The starting design was a 70-residue minibinder that lay against the strands and loops of a VTC domain-containing protein from Flavobacteriales.

Target sequence: MDEVKLMKRTDTKFIFPIATLHKILPKLVDKYYVLEIKGKRLNTYRSLYFDTEDFQFYHQHHNGKTNRNKVRFREYIDSGISFLEVKRKNNKGKTIKKRIKVDAIPNSLEGENKLFVDKTMGKSLTLKPQHWNKFSRITFVHKLRKERLTIDVNLRFKDVESNKNNLGEIVIAEVKQAKRNLSSDFIRLIKKERIHPFRISKYCMATAKLYPQLKINNFKRKFLHLDKVLQDAYSAQENIST

Starting binder sequence: MSEEEIVKEVERVIRILSEFDDDYDEPFIIDIYNENGKLVREIDSNLPFIVARLRLPDGRVYEAESREPE

Predicted complex (target, then binder):
Amino acid sequence: MDEVKLMKRTDTKFIFPIATLHKILPKLVDKYYVLEIKGKRLNTYRSLYFDTEDFQFYHQHHNGKTNRNKVRFREYIDSGISFLEVKRKNNKGKTIKKRIKVDAIPNSLEGENKLFVDKTMGKSLTLKPQHWNKFSRITFVHKLRKERLTIDVNLRFKDVESNKNNLGEIVIAEVKQAKRNLSSDFIRLIKKERIHPFRISKYCMATAKLYPQLKINNFKRKFLHLDKVLQDAYSAQENIST
Amino acid sequence: MSEEEIVKEVERVIRILSEFDDDYDEPFIIDIYNENGKLVREIDSNLPFIVARLRLPDGRVYEAESREPE
Repeated sequence: MDEVKLMKRTDTKFIFPIATLHKILPKLVDKYYVLEIKGKRLNTYRSLYFDTEDFQFYHQHHNGKTNRNKVRFREYIDSGISFLEVKRKNNKGKTIKKRIKVDAIPNSLEGENKLFVDKTMGKSLTLKPQHWNKFSRITFVHKLRKERLTIDVNLRFKDVESNKNNLGEIVIAEVKQAKRNLSSDFIRLIKKERIHPFRISKYCMATAKLYPQLKINNFKRKFLHLDKVLQDAYSAQENIST
Repeated sequence: MSEEEIVKEVERVIRILSEFDDDYDEPFIIDIYNENGKLVREIDSNLPFIVARLRLPDGRVYEAESREPE
């Protein structure tokens, strides 16, 4: 068994306007299978993210800490099933993800759910619900290469105090490949549109947009780029005849 | 394509999805059914809620469905 091959996975993210998706989507069907879940190719998810009162997980990600955590409940709406999910990245770059099935998304982290999170994180923290996230996903598997492509649309965020942010004109695409240097049909197509890799998690994006008092200085260039993508999306809708 | 070739292609797709769905430890079983609804393969997976279809160019459809082990 070759553990080095398993550790050479690459994960490349892109952000771009919905109009660009309409251009490239028809070009994908010859190269990729499209996943259907319960008969639907566009599958909807909603998630409740938890963090400490002072947003320690956000700051871990913002500051690039080697130990980074995410804790969320996620409902797979089309399947009607929900999980409590914990993602931990350690100081060796390894990502550990664990989940347990739950009957419904609760308003608090208690009992067996809290024990699961504490065990997975290796410590006990007081976590509270911070915001909701909702999006729809199309999943592709390349017909020839070991490659998964996900395309997320209809992004919406809402904190528990009812502040809202809508990024529905933005597409987030993620390409996961077995080896970093393998070619990708999607990456070739998106680079023709002059769109380059862009790395920020939905959690960090939503947290910074919903809670503007939080530090964003390490994300400043990323948010300038996000704002440019949003402006391009808005302009494309207004300027349909040029 | 023979049935065995189609089943191997379905397995390949499922394993790509499983591997890139972040190595969750929860075991599931994926049942693969041929175009006549006959169970032709069972595989171990971490994918909890798949009902996936592979449509061949000739219109035949194989289905893969996840279940919890007993």

The binder's first helix ran from target Tyr33 past Val141, placing binder Phe20 among target Arg9, Lys146, Glu147, Arg148, Lys176 and Gln177. The acidic loop that followed met target Lys97, Lys98 and Arg99, while binder Pro48 and Phe49 rested on target Phe83 and Ile81, respectively. All structures and effects on binding described here were inferred by computation, not observed in experiments.

Round 1 introduced P48S and F49D, which scored below the starting design. The variant could not be placed reliably on the target, so its contacts were unknown. Both replacements put small polar groups where loop rings had covered target Phe83 and Ile81, probably a poor match for that nonpolar patch.

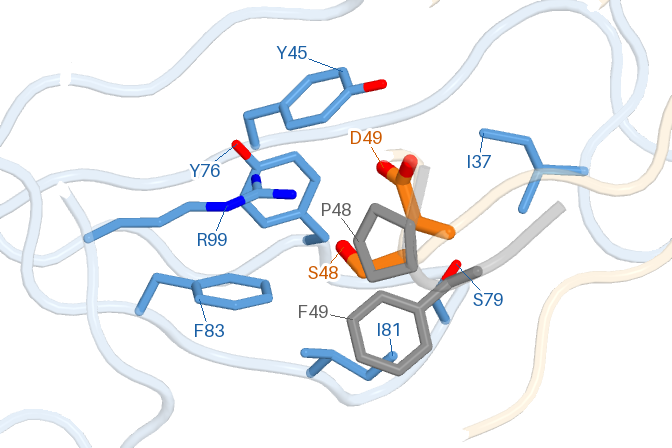
Binder replacements F49D and P48S near target Ile81, Phe83 and Arg99, with old side chains in gray, new ones in orange and target residues in blue. Only one of the repeated predictions is pictured each time, with dashes for its possible hydrogen bonds; the description keeps to bonds found in a majority of the models.

In round 2, F20I with E68R was predicted to be deleterious. Again no dependable pose emerged. Branched isoleucine may have fitted poorly among the long target side chains around binder Phe20, while Arg68 put a positive charge where glutamate had paired with target Lys101.

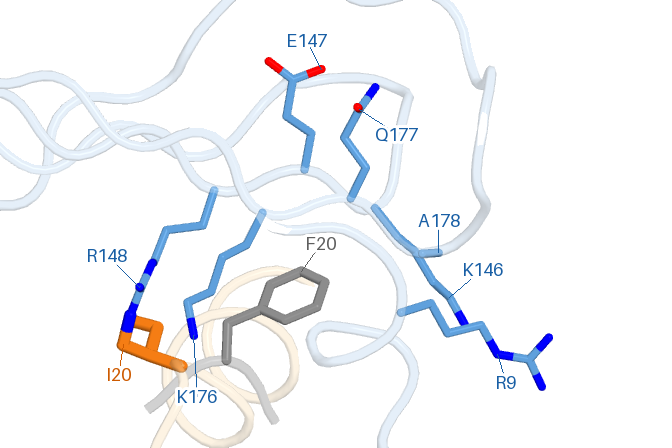
F20I beside target Arg9, Lys146, Arg148 and Lys176.

Round 3 combined L17F, F20H and E26D and underperformed in silico. Binder Phe17 lay against target Leu35 and Thr139 instead of Val141. His20 hydrogen-bonded to target Arg148 but kept none of phenylalanine's other partners, suggesting that the smaller, polar ring filled the site less well. In the loop, Asp26 lost glutamate's marginal contacts.

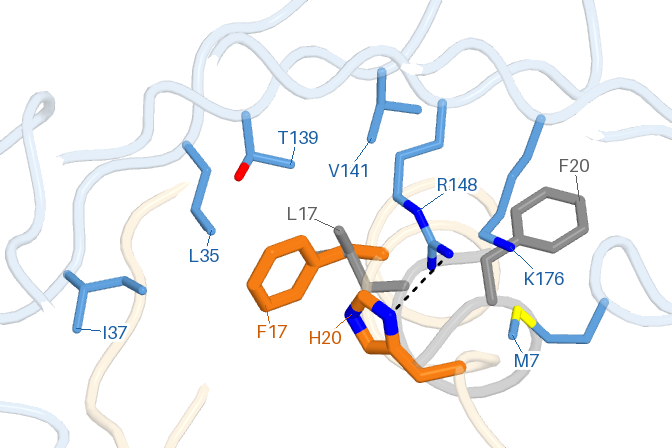
F20H and L17F with target Leu35, Thr139, Val141 and Arg148.

R12E, E19K, D25E and E68K, tested in round 4, scored far below the starting design. No trustworthy pose was found, but three replacements reversed a charge. Binder Arg12 had donated hydrogen bonds to the backbone of target His142 and Lys143, which a glutamate side chain cannot do. Glu19 and Glu68 had paired with target lysines, which would be expected to repel the new lysines.

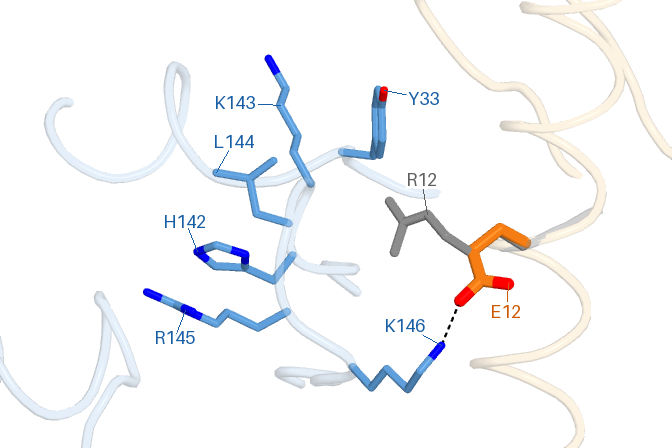
R12E next to target His142, Lys143 and Arg145.

Round 5 brought D21G, I43V, I50H and P57D, together predicted to be beneficial. Two previously idle binder loop positions gained partners: His50 rested on target Ile37, and Asp57 formed a salt bridge with target Lys143. Gly21 only grazed the target, though its flexibility may have eased the turn out of the helix, and Val43 made no lasting contact. No single replacement could be credited, and all four were carried forward in what became the current lead.

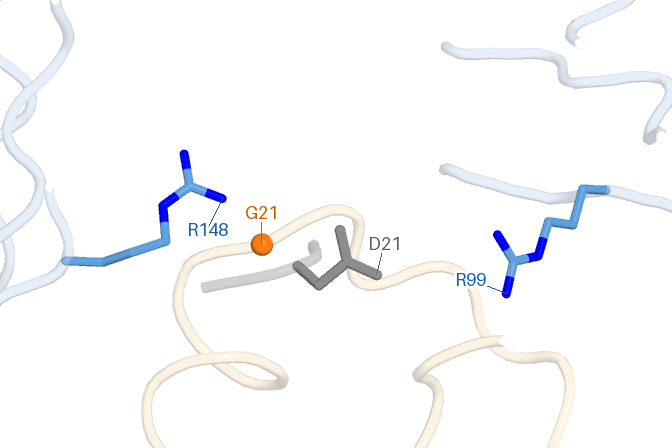
D21G near target Arg99 and Arg148.

The round 6 set, V13M, F20E, D23Q and H50W, underperformed the current lead in silico. Binder Met13 kept valine's partners, Trp50 added target Leu35, and Gln23 exchanged a salt bridge to target Lys97 for a backbone hydrogen bond. Glu20 paired with target Arg9 but gave up the rest of the phenylalanine site, and neighboring binder Glu19 lost its bonds. One charge pair seemed a poor substitute for broad packing.

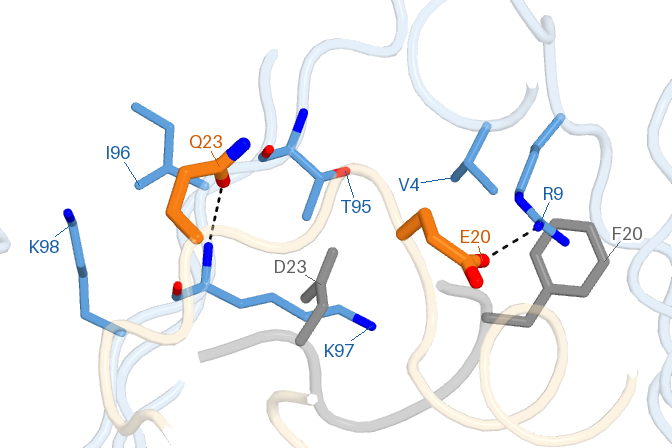
F20E and D23Q with target Arg9 and Lys97, the old binder superimposed on the new pose.

For round 7, D25E, E26Q, P48A and V51A were predicted to be neutral. Binder Glu25 retained the salt bridge to target Lys98, whereas uncharged Gln26 lost the one to target Arg99. Ala48 still touched target Phe83 but not Tyr76, and Ala51 made a backbone hydrogen bond with target Lys38. Gains and losses may have canceled, and the current lead was kept.

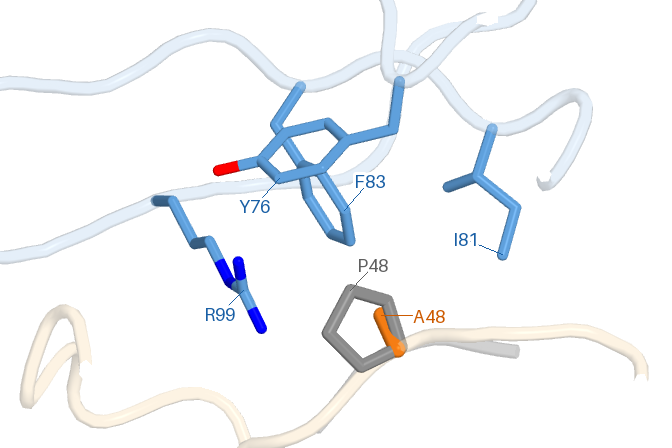
P48A beside target Tyr76, Ile81 and Phe83.

L17I and R55M, in round 8, scored below the current lead. Binder Ile17 kept target Val141 but traded Arg148 for Leu35, while position 55 only brushed target Tyr33 before and after. The contacts explained little, although isoleucine branches close to the backbone and generally suits a helix less well than leucine.

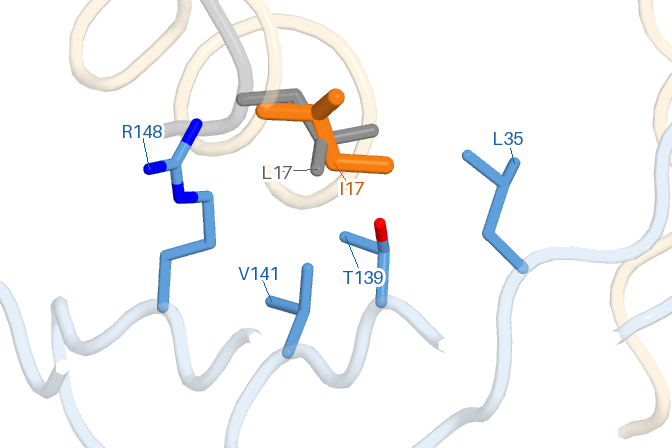
L17I among target Leu35, Val141 and Arg148.

Round 9 joined R12A, E19N, F20L and Y24F, with an effect predicted to be deleterious. Binder Ala12 lost arginine's hydrogen bonds to the target backbone, and Asn19 lost the salt bridge to target Lys146. Leu20 kept most of the packing but not the backbone hydrogen bonds to target Arg148 and Lys176. Phe24 packed as tyrosine had, without the hydrogen bond to target Glu85. These accumulated polar losses offered a plausible explanation.

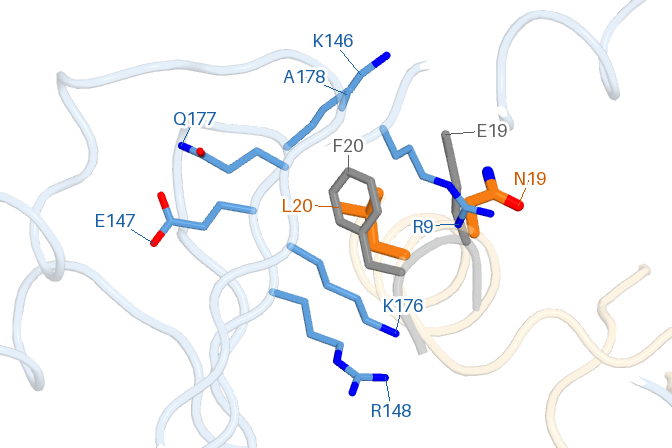
F20L and E19N with target Arg9, Lys146, Arg148 and Lys176.

In round 10, R12T and I16W underperformed in silico. Binder Trp16 added target Arg145 to isoleucine's partners, Val141 and Lys146, but short Thr12 no longer reached the target backbone. The salt bridge from binder Asp25 to target Lys98 also disappeared. Extra bulk apparently did not make up for the missing polar bonds.

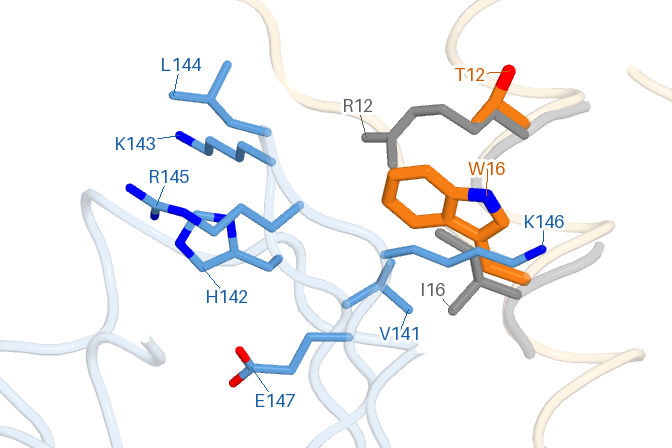
I16W and R12T against the target segment from Val141 to Glu147.

Round 11 tested E19R, F20Y, E26D and L54R and scored far below the current lead. Binder Arg19 could not pair with the like-charged target Lys146. Tyr20 reached target Ala178 but left Glu147, Arg148 and Lys176, perhaps displaced by its hydroxyl. Asp26 kept its salt bridge to target Arg99 and Arg54 gained a hydrogen bond to target Tyr33, but binder Asp57 lost target Lys143. Added positive charge probably suited this basic surface poorly.

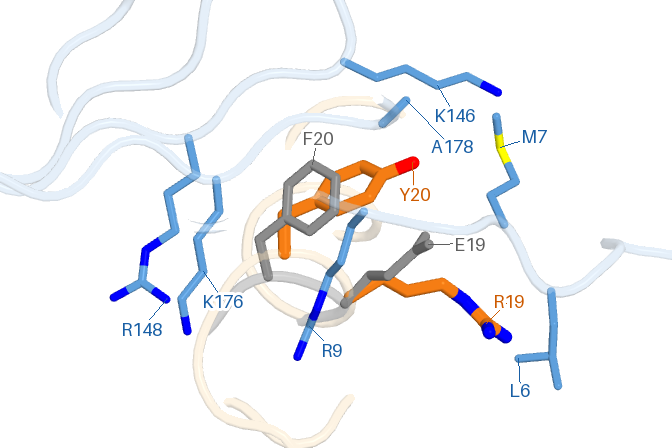
F20Y and E19R near target Arg9, Lys146, Lys176 and Ala178.

With F28Y, I30V and E68P, round 12 outperformed the current lead in silico. The contacts did not show why. Binder Tyr28 had less contact with target Phe83 than phenylalanine had, Val30 stayed off the interface, and Pro68 gave up the salt bridge to target Lys101, which was evidently dispensable here. All three replacements were carried forward.

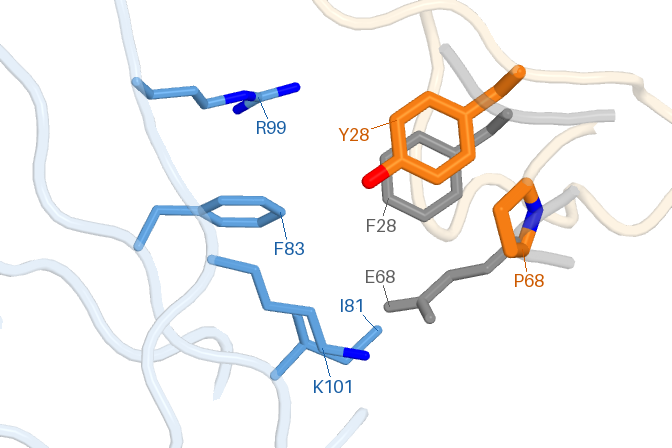
F28Y and E68P with target Phe83 and Lys101.

The replacements of round 13, E9Y, F20K, P48Y and A52W, were predicted to be strongly deleterious. No convincing pose was obtained. Binder Lys20 would have brought positive charge into a site lined with target lysines and arginines. The other three introduced large rings, which may have crowded target Tyr33, Phe83 and Leu35.

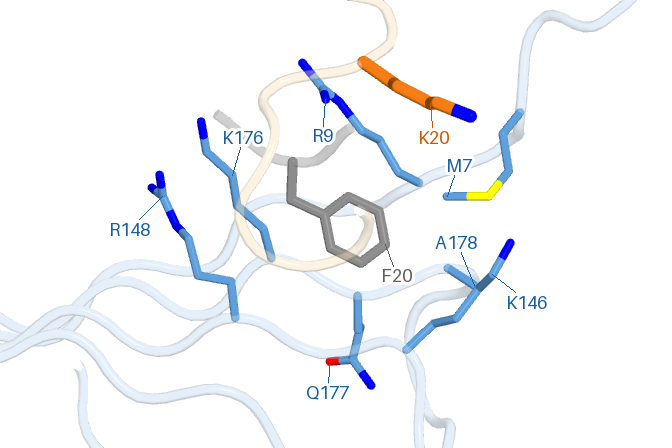
F20K near target Arg9, Arg148 and Lys176, the variant superimposed on the earlier design's pose.

Round 14 paired F20D with F49I and scored far below the current lead. Binder Asp20 formed salt bridges with target Arg148 and Lys176 but lost all of the ring's packing, while Ile49 moved from target Ile81 to Ile37. As with glutamate, complementary charge at position 20 did not appear to replace a broad nonpolar face.

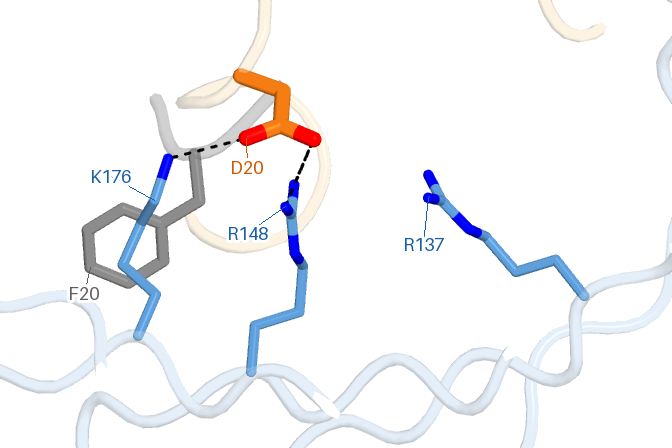
F20D with target Arg148 and Lys176, the old binder overlaid on the new pose.

Y24F and A64L, in round 15, outperformed the current lead by a wide margin in silico. Binder Phe24 lay against the same target residues as tyrosine (Glu85, Lys97, Lys98 and Arg99), and Leu64 in the fourth strand had no stable contact. Elsewhere, binder Leu17 gained target Leu35, and Gly21 and Val51 made backbone hydrogen bonds to target Lys176 and Lys38, respectively. The pair may have improved how the binder was seated, although Y24F had also appeared in the lower-scoring round 9 set. Both were carried forward.

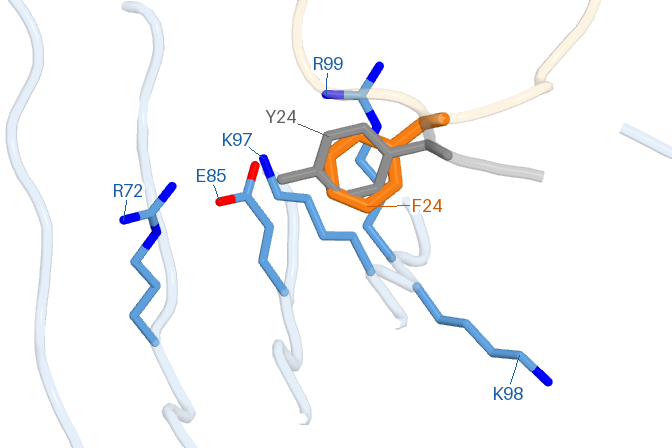
Y24F beside target Glu85, Lys97, Lys98 and Arg99.

Round 16 restored two original residues through G21D and F24Y, and this was predicted to be deleterious. Binder Asp21 lost glycine's backbone hydrogen bond to target Lys176, and Tyr24 no longer packed against target Glu85. Since Leu64 remained, the result favored the combination of Gly21 and Phe24 without separating their effects.

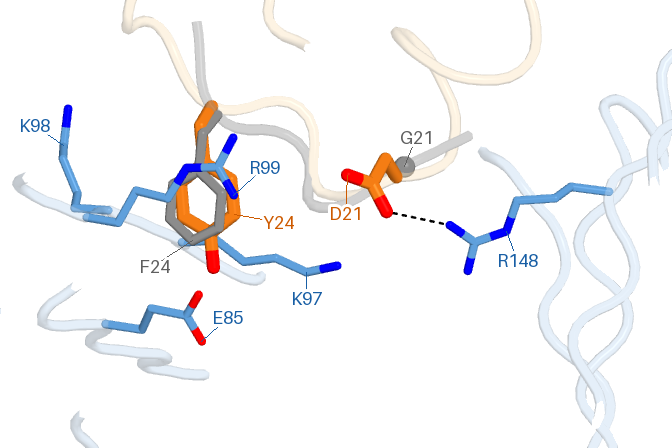
F24Y and G21D with target Glu85, Lys97, Arg99 and Arg148.

In round 17, E19M, F20W and D25E scored below the current lead. Binder Met19 touched target Lys146 but could not form a salt bridge. Trp20 kept the backbone hydrogen bonds and reached target Ala178, but left Lys146 and Glu147. Glu25 only skimmed target Lys98, and binder Gly21 and Glu26 lost their bonds, suggesting that the larger ring or its accompanying replacements had unsettled the loop.

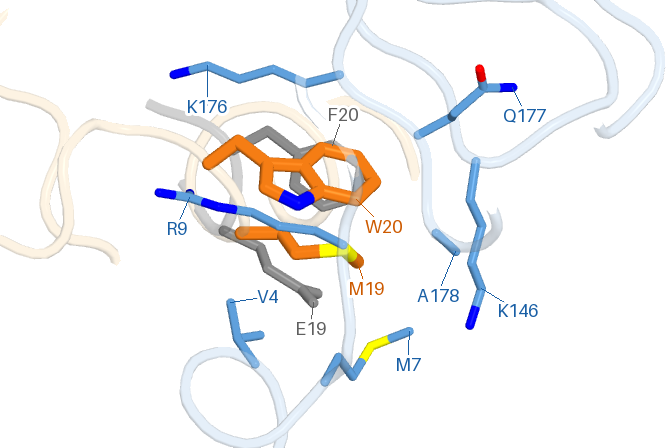
F20W and E19M near target Arg9, Lys146, Lys176 and Ala178.

D23I, F24K and A52V made up round 18 and underperformed in silico. Binder Ile23 gave up a salt bridge to target Arg9 and took over the packing against target Lys97, Lys98 and Arg99. Lys24 made no sustained contact, perhaps repelled by those same residues. On the third strand, Val52 kept target Leu35 but lost Ile37.

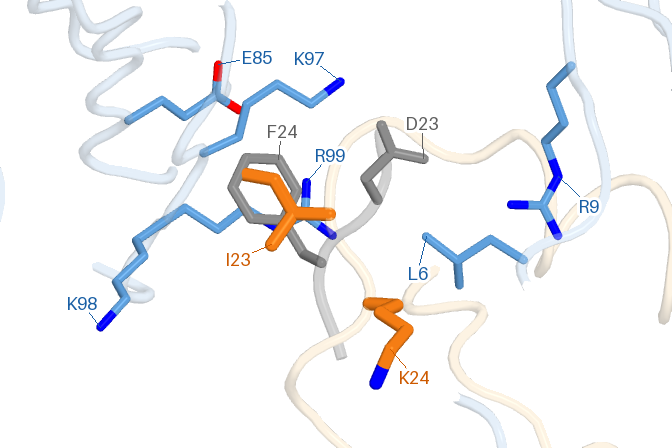
D23I and F24K with target Arg9, Lys97, Lys98 and Arg99.

The best design overall came from round 15 and carried D21G, Y24F, F28Y, I30V, I43V, I50H, P57D, A64L and E68P. It scored far above the starting design, with a confidently predicted interface.

Final binder sequence: MSEEEIVKEVERVIRILSEFGDDFDEPYIVDIYNENGKLVREVDSNLPFHVARLRLDDGRVYELESRPPE

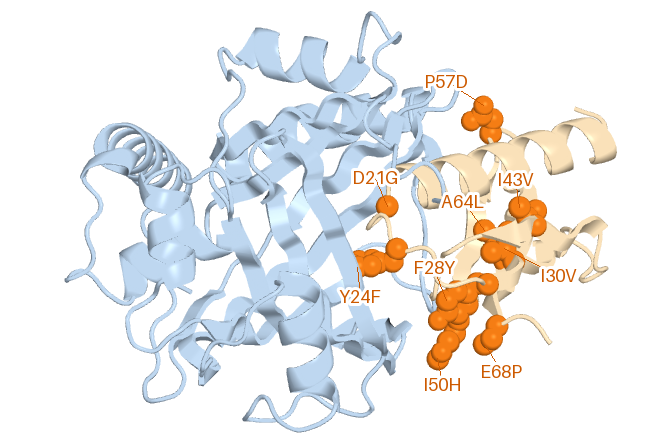
The final complex, with the target in pale blue, the binder in pale orange and side chains that differ from the start as orange spheres.

The predictions favored a binder that combined nonpolar packing with well-placed acidic groups, although no replacement was tested alone. On the first helix, they favored Phe20 against the long side chains of target Arg9, Lys146, Arg148 and Lys176; every variant that replaced it scored lower. Aliphatic residues at binder positions 13, 16 and 17 covered target Val141 and its surroundings. Binder Arg12 bonded to the target backbone around His142, and Glu19 paired with target Lys146.

In the following loop, the predictions favored Gly21 together with Phe24, whose ring lay along target Lys97 to Arg99. Acidic binder residues at 23, 26 and 57 met target Arg9, Arg99 and Lys143, respectively. Binder Pro48 and Phe49 ended up against target Phe83 and Ile37, and His50 against target Ile81. Binder Val51 and Arg53 made backbone hydrogen bonds with target Lys38 and Glu36, with small Ala52 between them.

The changes to avoid, on these predictions, were positive charge at binder positions 19, 20 or 24, loss of arginine at 12, polar replacement of both 48 and 49, and trading the ring at 20 for a salt bridge.